Redesigning a minibinder against a bacterial cold-shock protein

The surface covered by the binder was a face of β-strands and adjoining loops on a cold-shock protein from Pseudomonadota, where exposed phenylalanines lay among charged side chains. The binder was a helical protein of 89 residues. Every structure and outcome here was computed, and binding was never measured.

Target sequence: MPQGKVKLFKDDKGFGFIAPDTGGEDLFFHVSSLLPGVTPKQGDRVSYEIGVDRRTGRSRAEKVVIG

Starting binder: GGEEGEDELEGLFSEESRELAKTNPIAALLVGRSVDFSKMSDEDIDLYAEASEEMHKRASLSIQARAMEMVLKGEIKSFKELVDFLKSQ

Backbone model:
Amino acid sequence: MPQGKVKLFKDDKGFGFIAPDTGGEDLFFHVSSLLPGVTPKQGDRVSYEIGVDRRTGRSRAEKVVIG
Amino acid sequence: GGEEGEDELEGLFSEESRELAKTNPIAALLVGRSVDFSKMSDEDIDLYAEASEEMHKRASLSIQARAMEMVLKGEIKSFKELVDFLKSQ
Repeated sequence: MPQGKVKLFKDDKGFGFIAPDTGGEDLFFHVSSLLPGVTPKQGDRVSYEIGVDRRTGRSRAEKVVIG
Repeated sequence: GGEEGEDELEGLFSEESRELAKTNPIAALLVGRSVDFSKMSDEDIDLYAEASEEMHKRASLSIQARAMEMVLKGEIKSFKELVDFLKSQ
């Protein structure tokens, strides 16, 4: 299961970025990909699935969980 | 490997560009490196997210190479200028 570290989360805008443990470009996530009541913060370690936004072709993190 | 993040972009971006990307977040985005958000304002972070989206939507390495040339020449000095350039393409 892919893992990374939350680089930022803009609660007011509903998005953030994860630095994948594998390196490379930071991975976008939308707040809708979080479990209800979970609010990630900068520095949190997370596990996620890699999805693709079919409208734009951009990879993004889905099913993001703390730990 | 001992290469400094080399990948399929190595021939596209010079050593000068890749060295700049180690400290310049605009250059880091363009070469596909992780970016240090701790020194960026909320506005710049919003613009970074927009630039990333525009860059992936176009999916063009030639546009990224041109943007890097402009960064090196001092013609793109902010994420706002990067977003404006990408949207014009």

At the start, the binder's loop residue F37 rested against target K7, L8 and F17. From helix 3, I45, Y48 and A49 covered target L8, F15 and F17, while D42 and D46 paired with target lysines. Each variant was built on and compared with the incumbent, the best design so far. All replacements were in the binder.

S52K/M55L/K57E/M68L improved the modelled interface and became the incumbent. The original residues at 52, 55 and 57, in helix 3, had only grazed the target. K52 now lay against target F17, formed a salt bridge with E25 and hydrogen-bonded to the D26 backbone. L55 met target T56 and R58, and E57 paired with target R60, while position 68 stayed out of contact. The binder shifted, giving up its S34 hydrogen bonds and gaining backbone bonds from L29 and L30 to target R58. Longer reach and complementary charge plausibly contributed, but no replacement was tested alone.

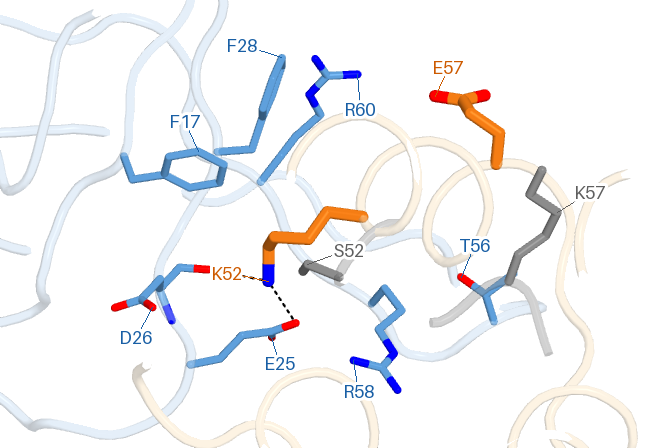
S52K and K57E near target F17, E25, D26 and R60, with old side chains gray, new ones orange and target residues blue. Dashes in these pictures mark polar contacts in a single prediction; the discussion ignores those that don't recur across predictions.

F37R/D46E/L55I was predicted to weaken binding greatly. No reliable pose remained. The variant altered the F37 ring, the aspartate paired with target K10 and K13, and the leucine against target R58. Arginine beside target K7 was a likely liability, though the effects could not be separated.

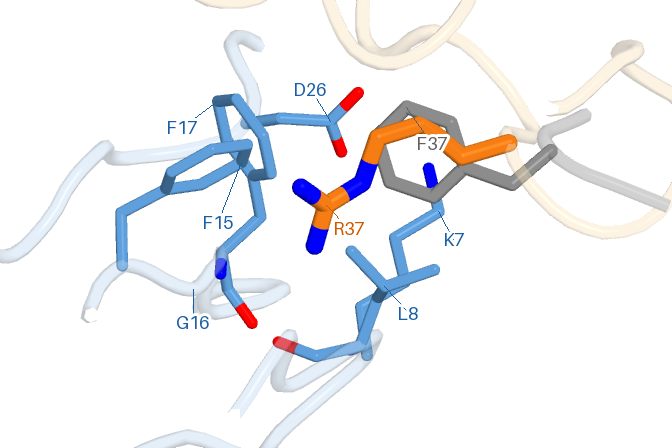
F37R overlaid on the earlier pose, near target K7, L8 and F17.

With H56K, the modelled interface deteriorated sharply. The histidine, in helix 3, had nestled against target D53, R58, S59 and R60, whereas the lysine variant could not be placed with confidence. A flexible, charged side chain may have fitted this site poorly.

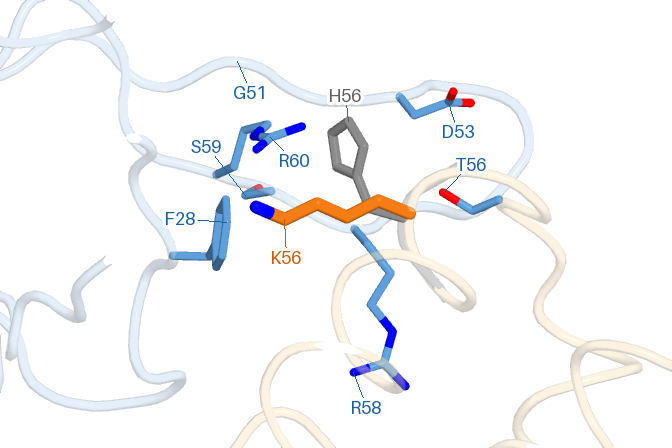
H56K overlaid on the earlier pose, near target D53, R58, S59 and R60.

H56L left predicted affinity about the same and was not kept. Leucine preserved the backbone bond to target T56 and the packing against R58, S59 and R60, trading D53 for F28. The histidine ring therefore seemed dispensable.

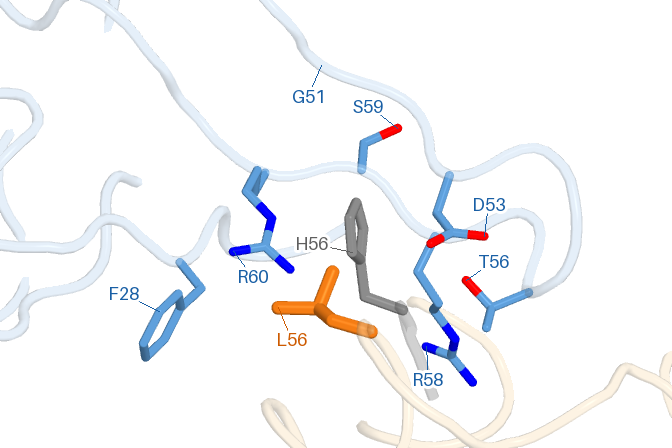
H56L among target F28, T56, R58, S59 and R60.

G11R/H56R/S62E gave a predicted gain and was carried forward. Positions 11 and 62, in helices 1 and 4, had no lasting target contact before or after. Binder R56 kept the backbone bond to target T56 and lay along R58, S59 and R60, despite the like charge of R60. Positive charge alone thus seemed not to explain the lysine result, although the gain could not be assigned to the arginine.

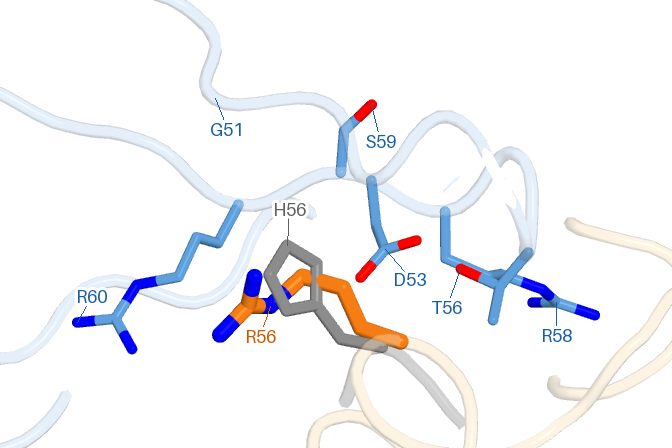
H56R beside target T56, R58, S59 and R60.

Predicted affinity decreased steeply with F37K. The model no longer settled on a pose. Here the replacement stood alone, suggesting that target L8, F17 and the hydrocarbon stem of K7 needed a hydrophobic partner.

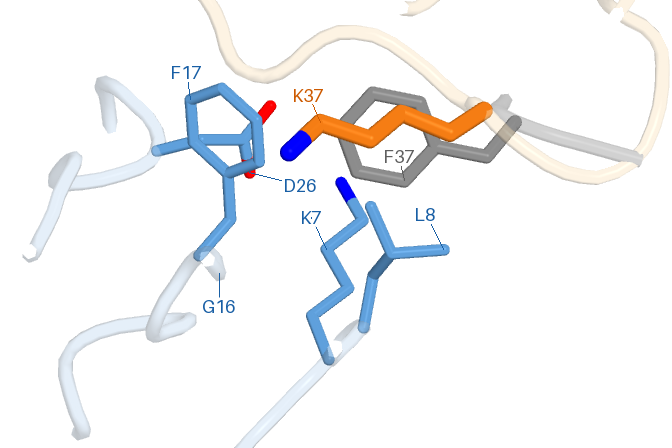
F37K overlaid on the earlier pose, near target K7, L8 and F17.

L29I was expected to hurt badly. In helix 2, the backbone bonds from positions 29 and 30 to target R58 disappeared, as did the bond from binder Q64 to the target T56 backbone. Isoleucine branches close to the main chain and may have disturbed local packing.

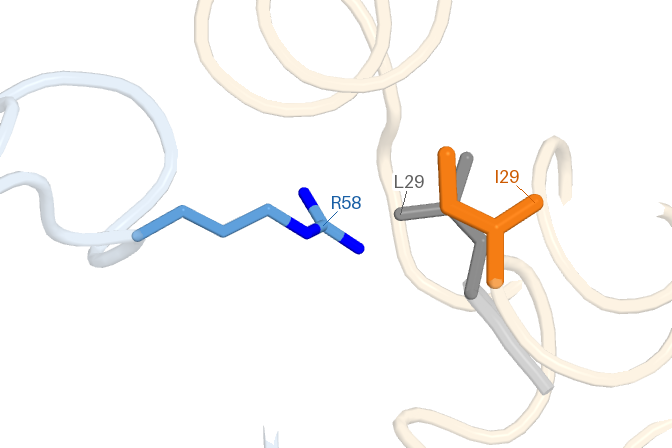
L29I near target R58.

V35A/F37Q/L55Y brought a large predicted loss. No dependable pose was found. Loop residue V35 had bonded through its backbone to target K7 and D26, and L55 had leaned on target R58. Losing the F37 ring fitted the earlier results, but either accompanying replacement could also have mattered.

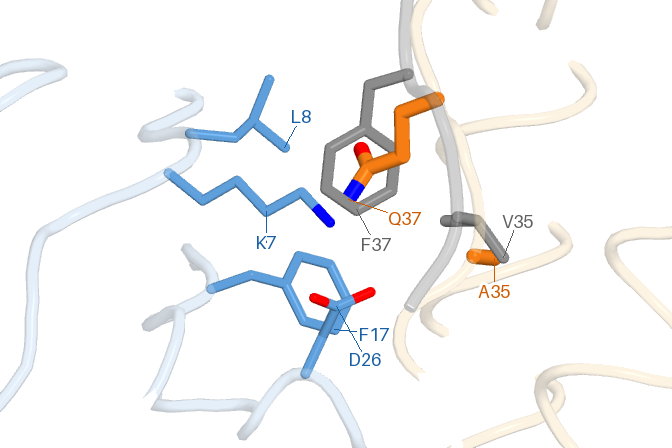
F37Q and V35A overlaid on the earlier pose, near target K7, L8, F17 and D26.

The modelled interface improved with F13Y, which became the incumbent. Neither ring at this helix 1 position made steady contact with the target, so the contacts did not explain the gain.

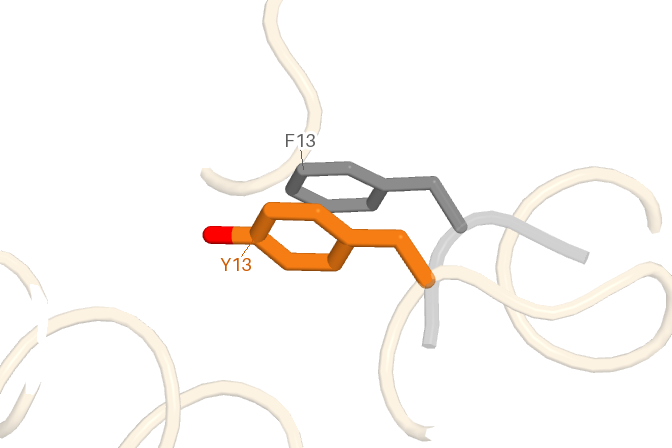
F13Y, with no target residue close enough to draw.

L72K was predicted to weaken binding substantially. This helix 4 position lay off the interface with either residue, yet binder R56 lost target S59 and binder Q64 lost target T56. A charge in place of leucine may have unsettled the packing that supported them.

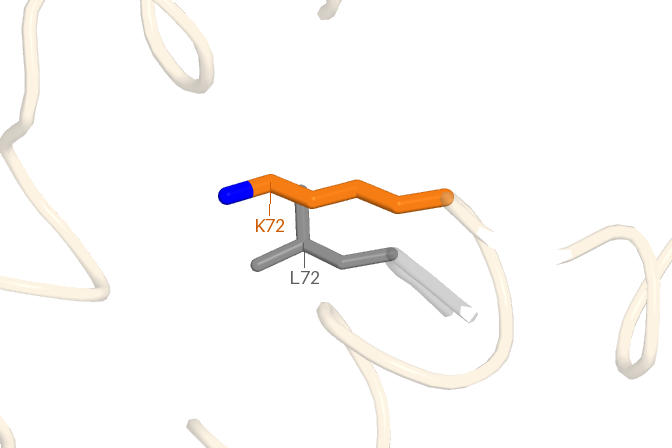
L72K, with no target residue within drawing range.

A65K increased predicted affinity and was retained. Also in helix 4, neither the alanine nor the lysine touched the target consistently, and the reason remained unclear.

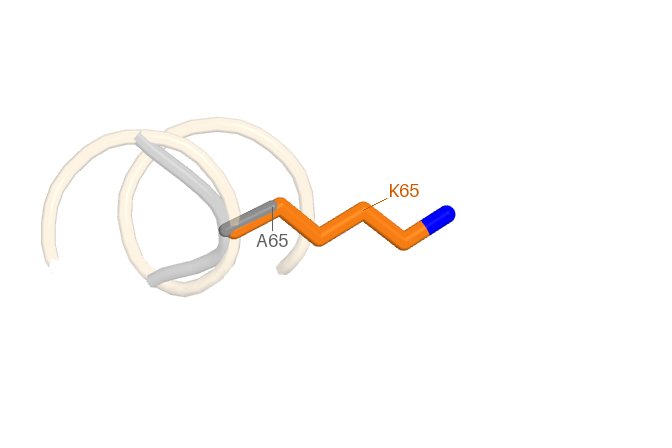
A65K, with no target residue nearby to show.

Y48F made no appreciable difference to the modelled interface, and the incumbent stayed. Phenylalanine kept the packing on target F17 but lacked tyrosine's hydrogen bond to target D26, suggesting that the hydroxyl contributed little.

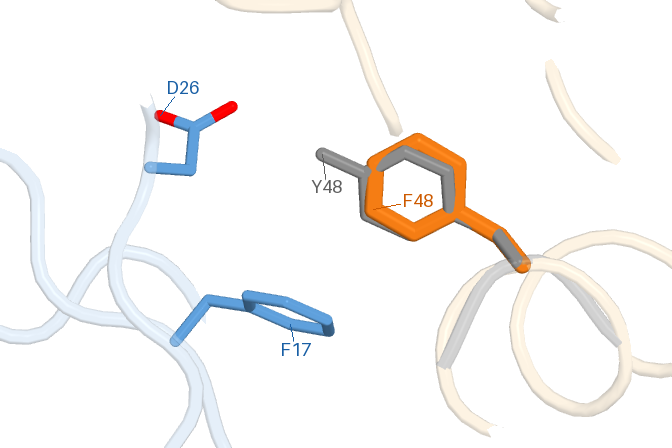
Y48F beside target F17 and D26.

E57D was likewise neutral for predicted binding and was not adopted. By then E57 only brushed target D53, R55 and T56. The shorter aspartate sat near the like charge of target D53, while binder R56 gained contact with that residue. The earlier salt bridge from position 57 had apparently not been essential.

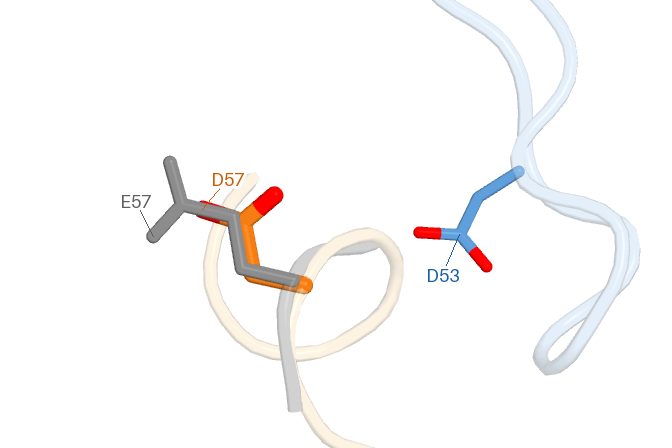
E57D near target D53.

S60W caused a severe predicted loss. The loop serine had made only glancing contact with target R55 and T56, and with tryptophan the pose became uncertain. The bulky ring may have crowded the target or distorted the binder's loop.

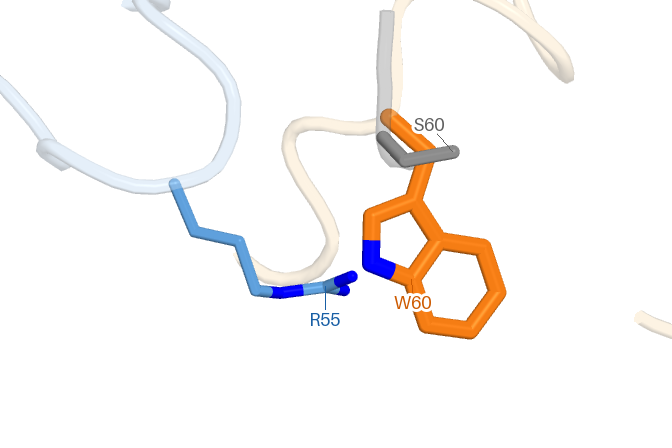
S60W overlaid on the earlier pose, near target R55.

With A49K/E53Q/R58Y, the modelled interface deteriorated drastically. The binder had no credible placement. Its A49 had fitted against target F15, F17 and F28, its E53 had paired with target R60, and its own R58 had been peripheral. Forcing lysine into the aromatic patch while removing a salt bridge was a plausible cause, though neither was isolated.

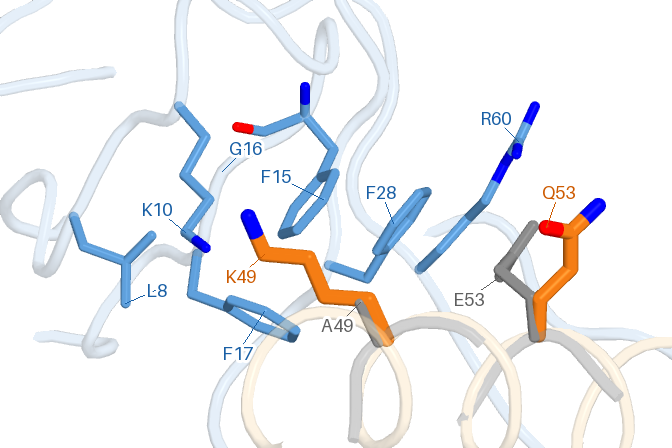
A49K and E53Q overlaid on the earlier pose, near target F15, F17, F28 and R60.

L29I/F37I/E53A/R56M lowered predicted affinity considerably. I37 reached target K7 but no longer L8 or F17. A53 touched target F15 and F28 but could not pair with R60, and M56 gained target F28 while losing S59 and R60. The binder's D46 salt bridge to target K13 also went. This time I29 kept its backbone bond to target R58, so breaking that bond was not an inevitable effect of isoleucine.

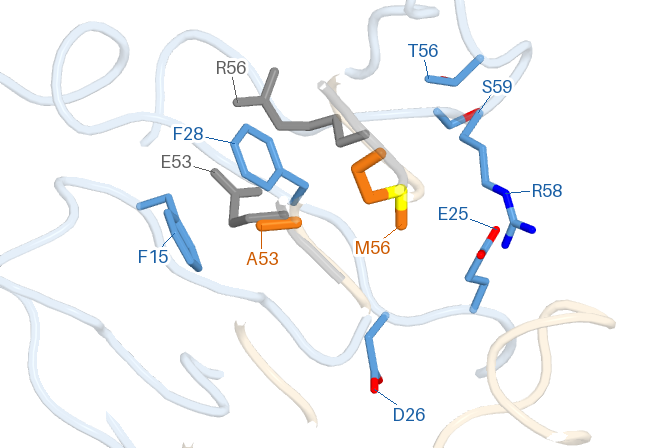
R56M and E53A near target F15, F28, T56 and R58, with the old binder overlaid on the new pose.

S34N/D42E/E57G was expected to hurt binding heavily. It yielded no trustworthy pose. S34 and E57 had been marginal contacts, whereas D42 had held target K10 through a salt bridge and a backbone bond. A longer acid might have upset that geometry, or glycine might have loosened helix 3.

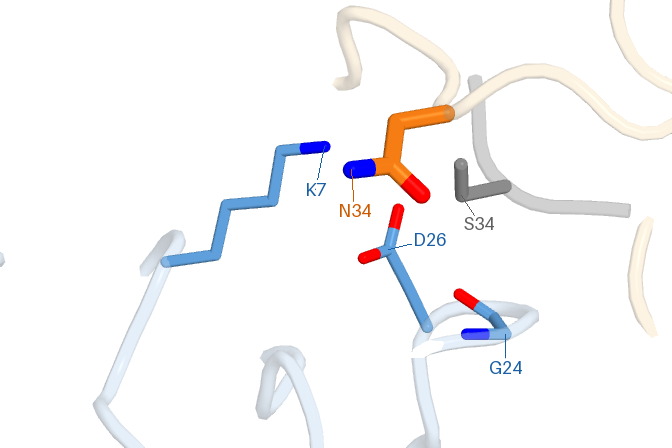
S34N near target K7, G24 and D26.

S60E produced a predicted loss and was discarded. Glutamate formed a salt bridge with target R55, which serine had scarcely touched, so the contacts did not account for the decline. Together with the tryptophan result, it hinted that this loop preferred a small residue.

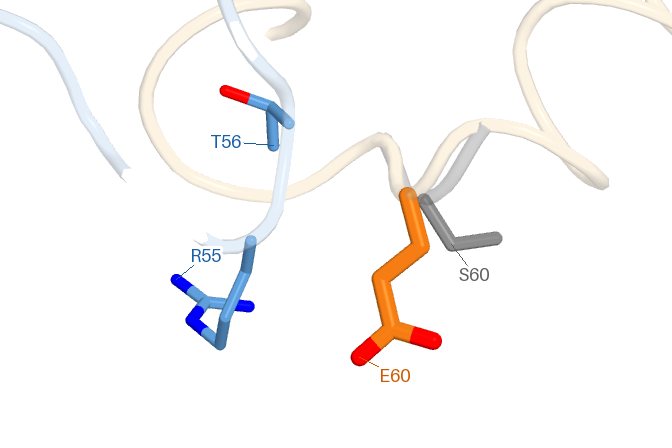
S60E near target R55 and T56.

The best design overall was the incumbent established by A65K, carrying G11R/F13Y/S52K/M55L/H56R/K57E/S62E/A65K/M68L. Its interface was modelled with confidence, and its predicted binding was far better than that of the starting design.

Final binder: GGEEGEDELERLYSEESRELAKTNPIAALLVGRSVDFSKMSDEDIDLYAEAKEELRERASLEIQKRALEMVLKGEIKSFKELVDFLKSQ

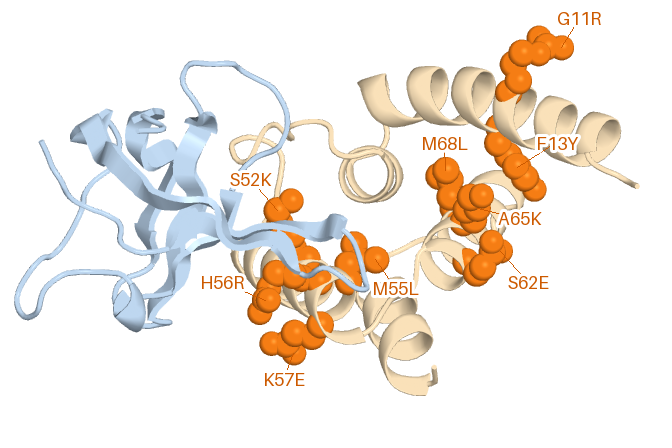
The final complex, with the target pale blue, the binder pale orange and side chains that differ from the start as orange spheres.

The predictions favored hydrophobic cover for target L8, F15, F17 and F28: phenylalanine at binder position 37, isoleucine at 45, either tyrosine or phenylalanine at 48, and a small alanine at 49. Around that patch, the favored design matched charges, with D42 and D46 facing target K10 and K13, K52 facing target E25, and E53 facing target R60, though none of these pairs was tested singly. Backbone bonds from binder positions 29, 30 and 35, together with L55, R56 and Q64 against the target's T56 to R60 stretch, completed the interface. Position 56 accepted histidine, leucine or arginine, and position 57 either acid.

The predictions disfavored lysine at binder positions 37, 56 and 72, isoleucine at 29, and tryptophan or glutamate in place of the small serine at 60. Every variant that lacked F37 fared far worse in the model. An added salt bridge did not guarantee a predicted gain, and residues away from the target moved the outcome in both directions.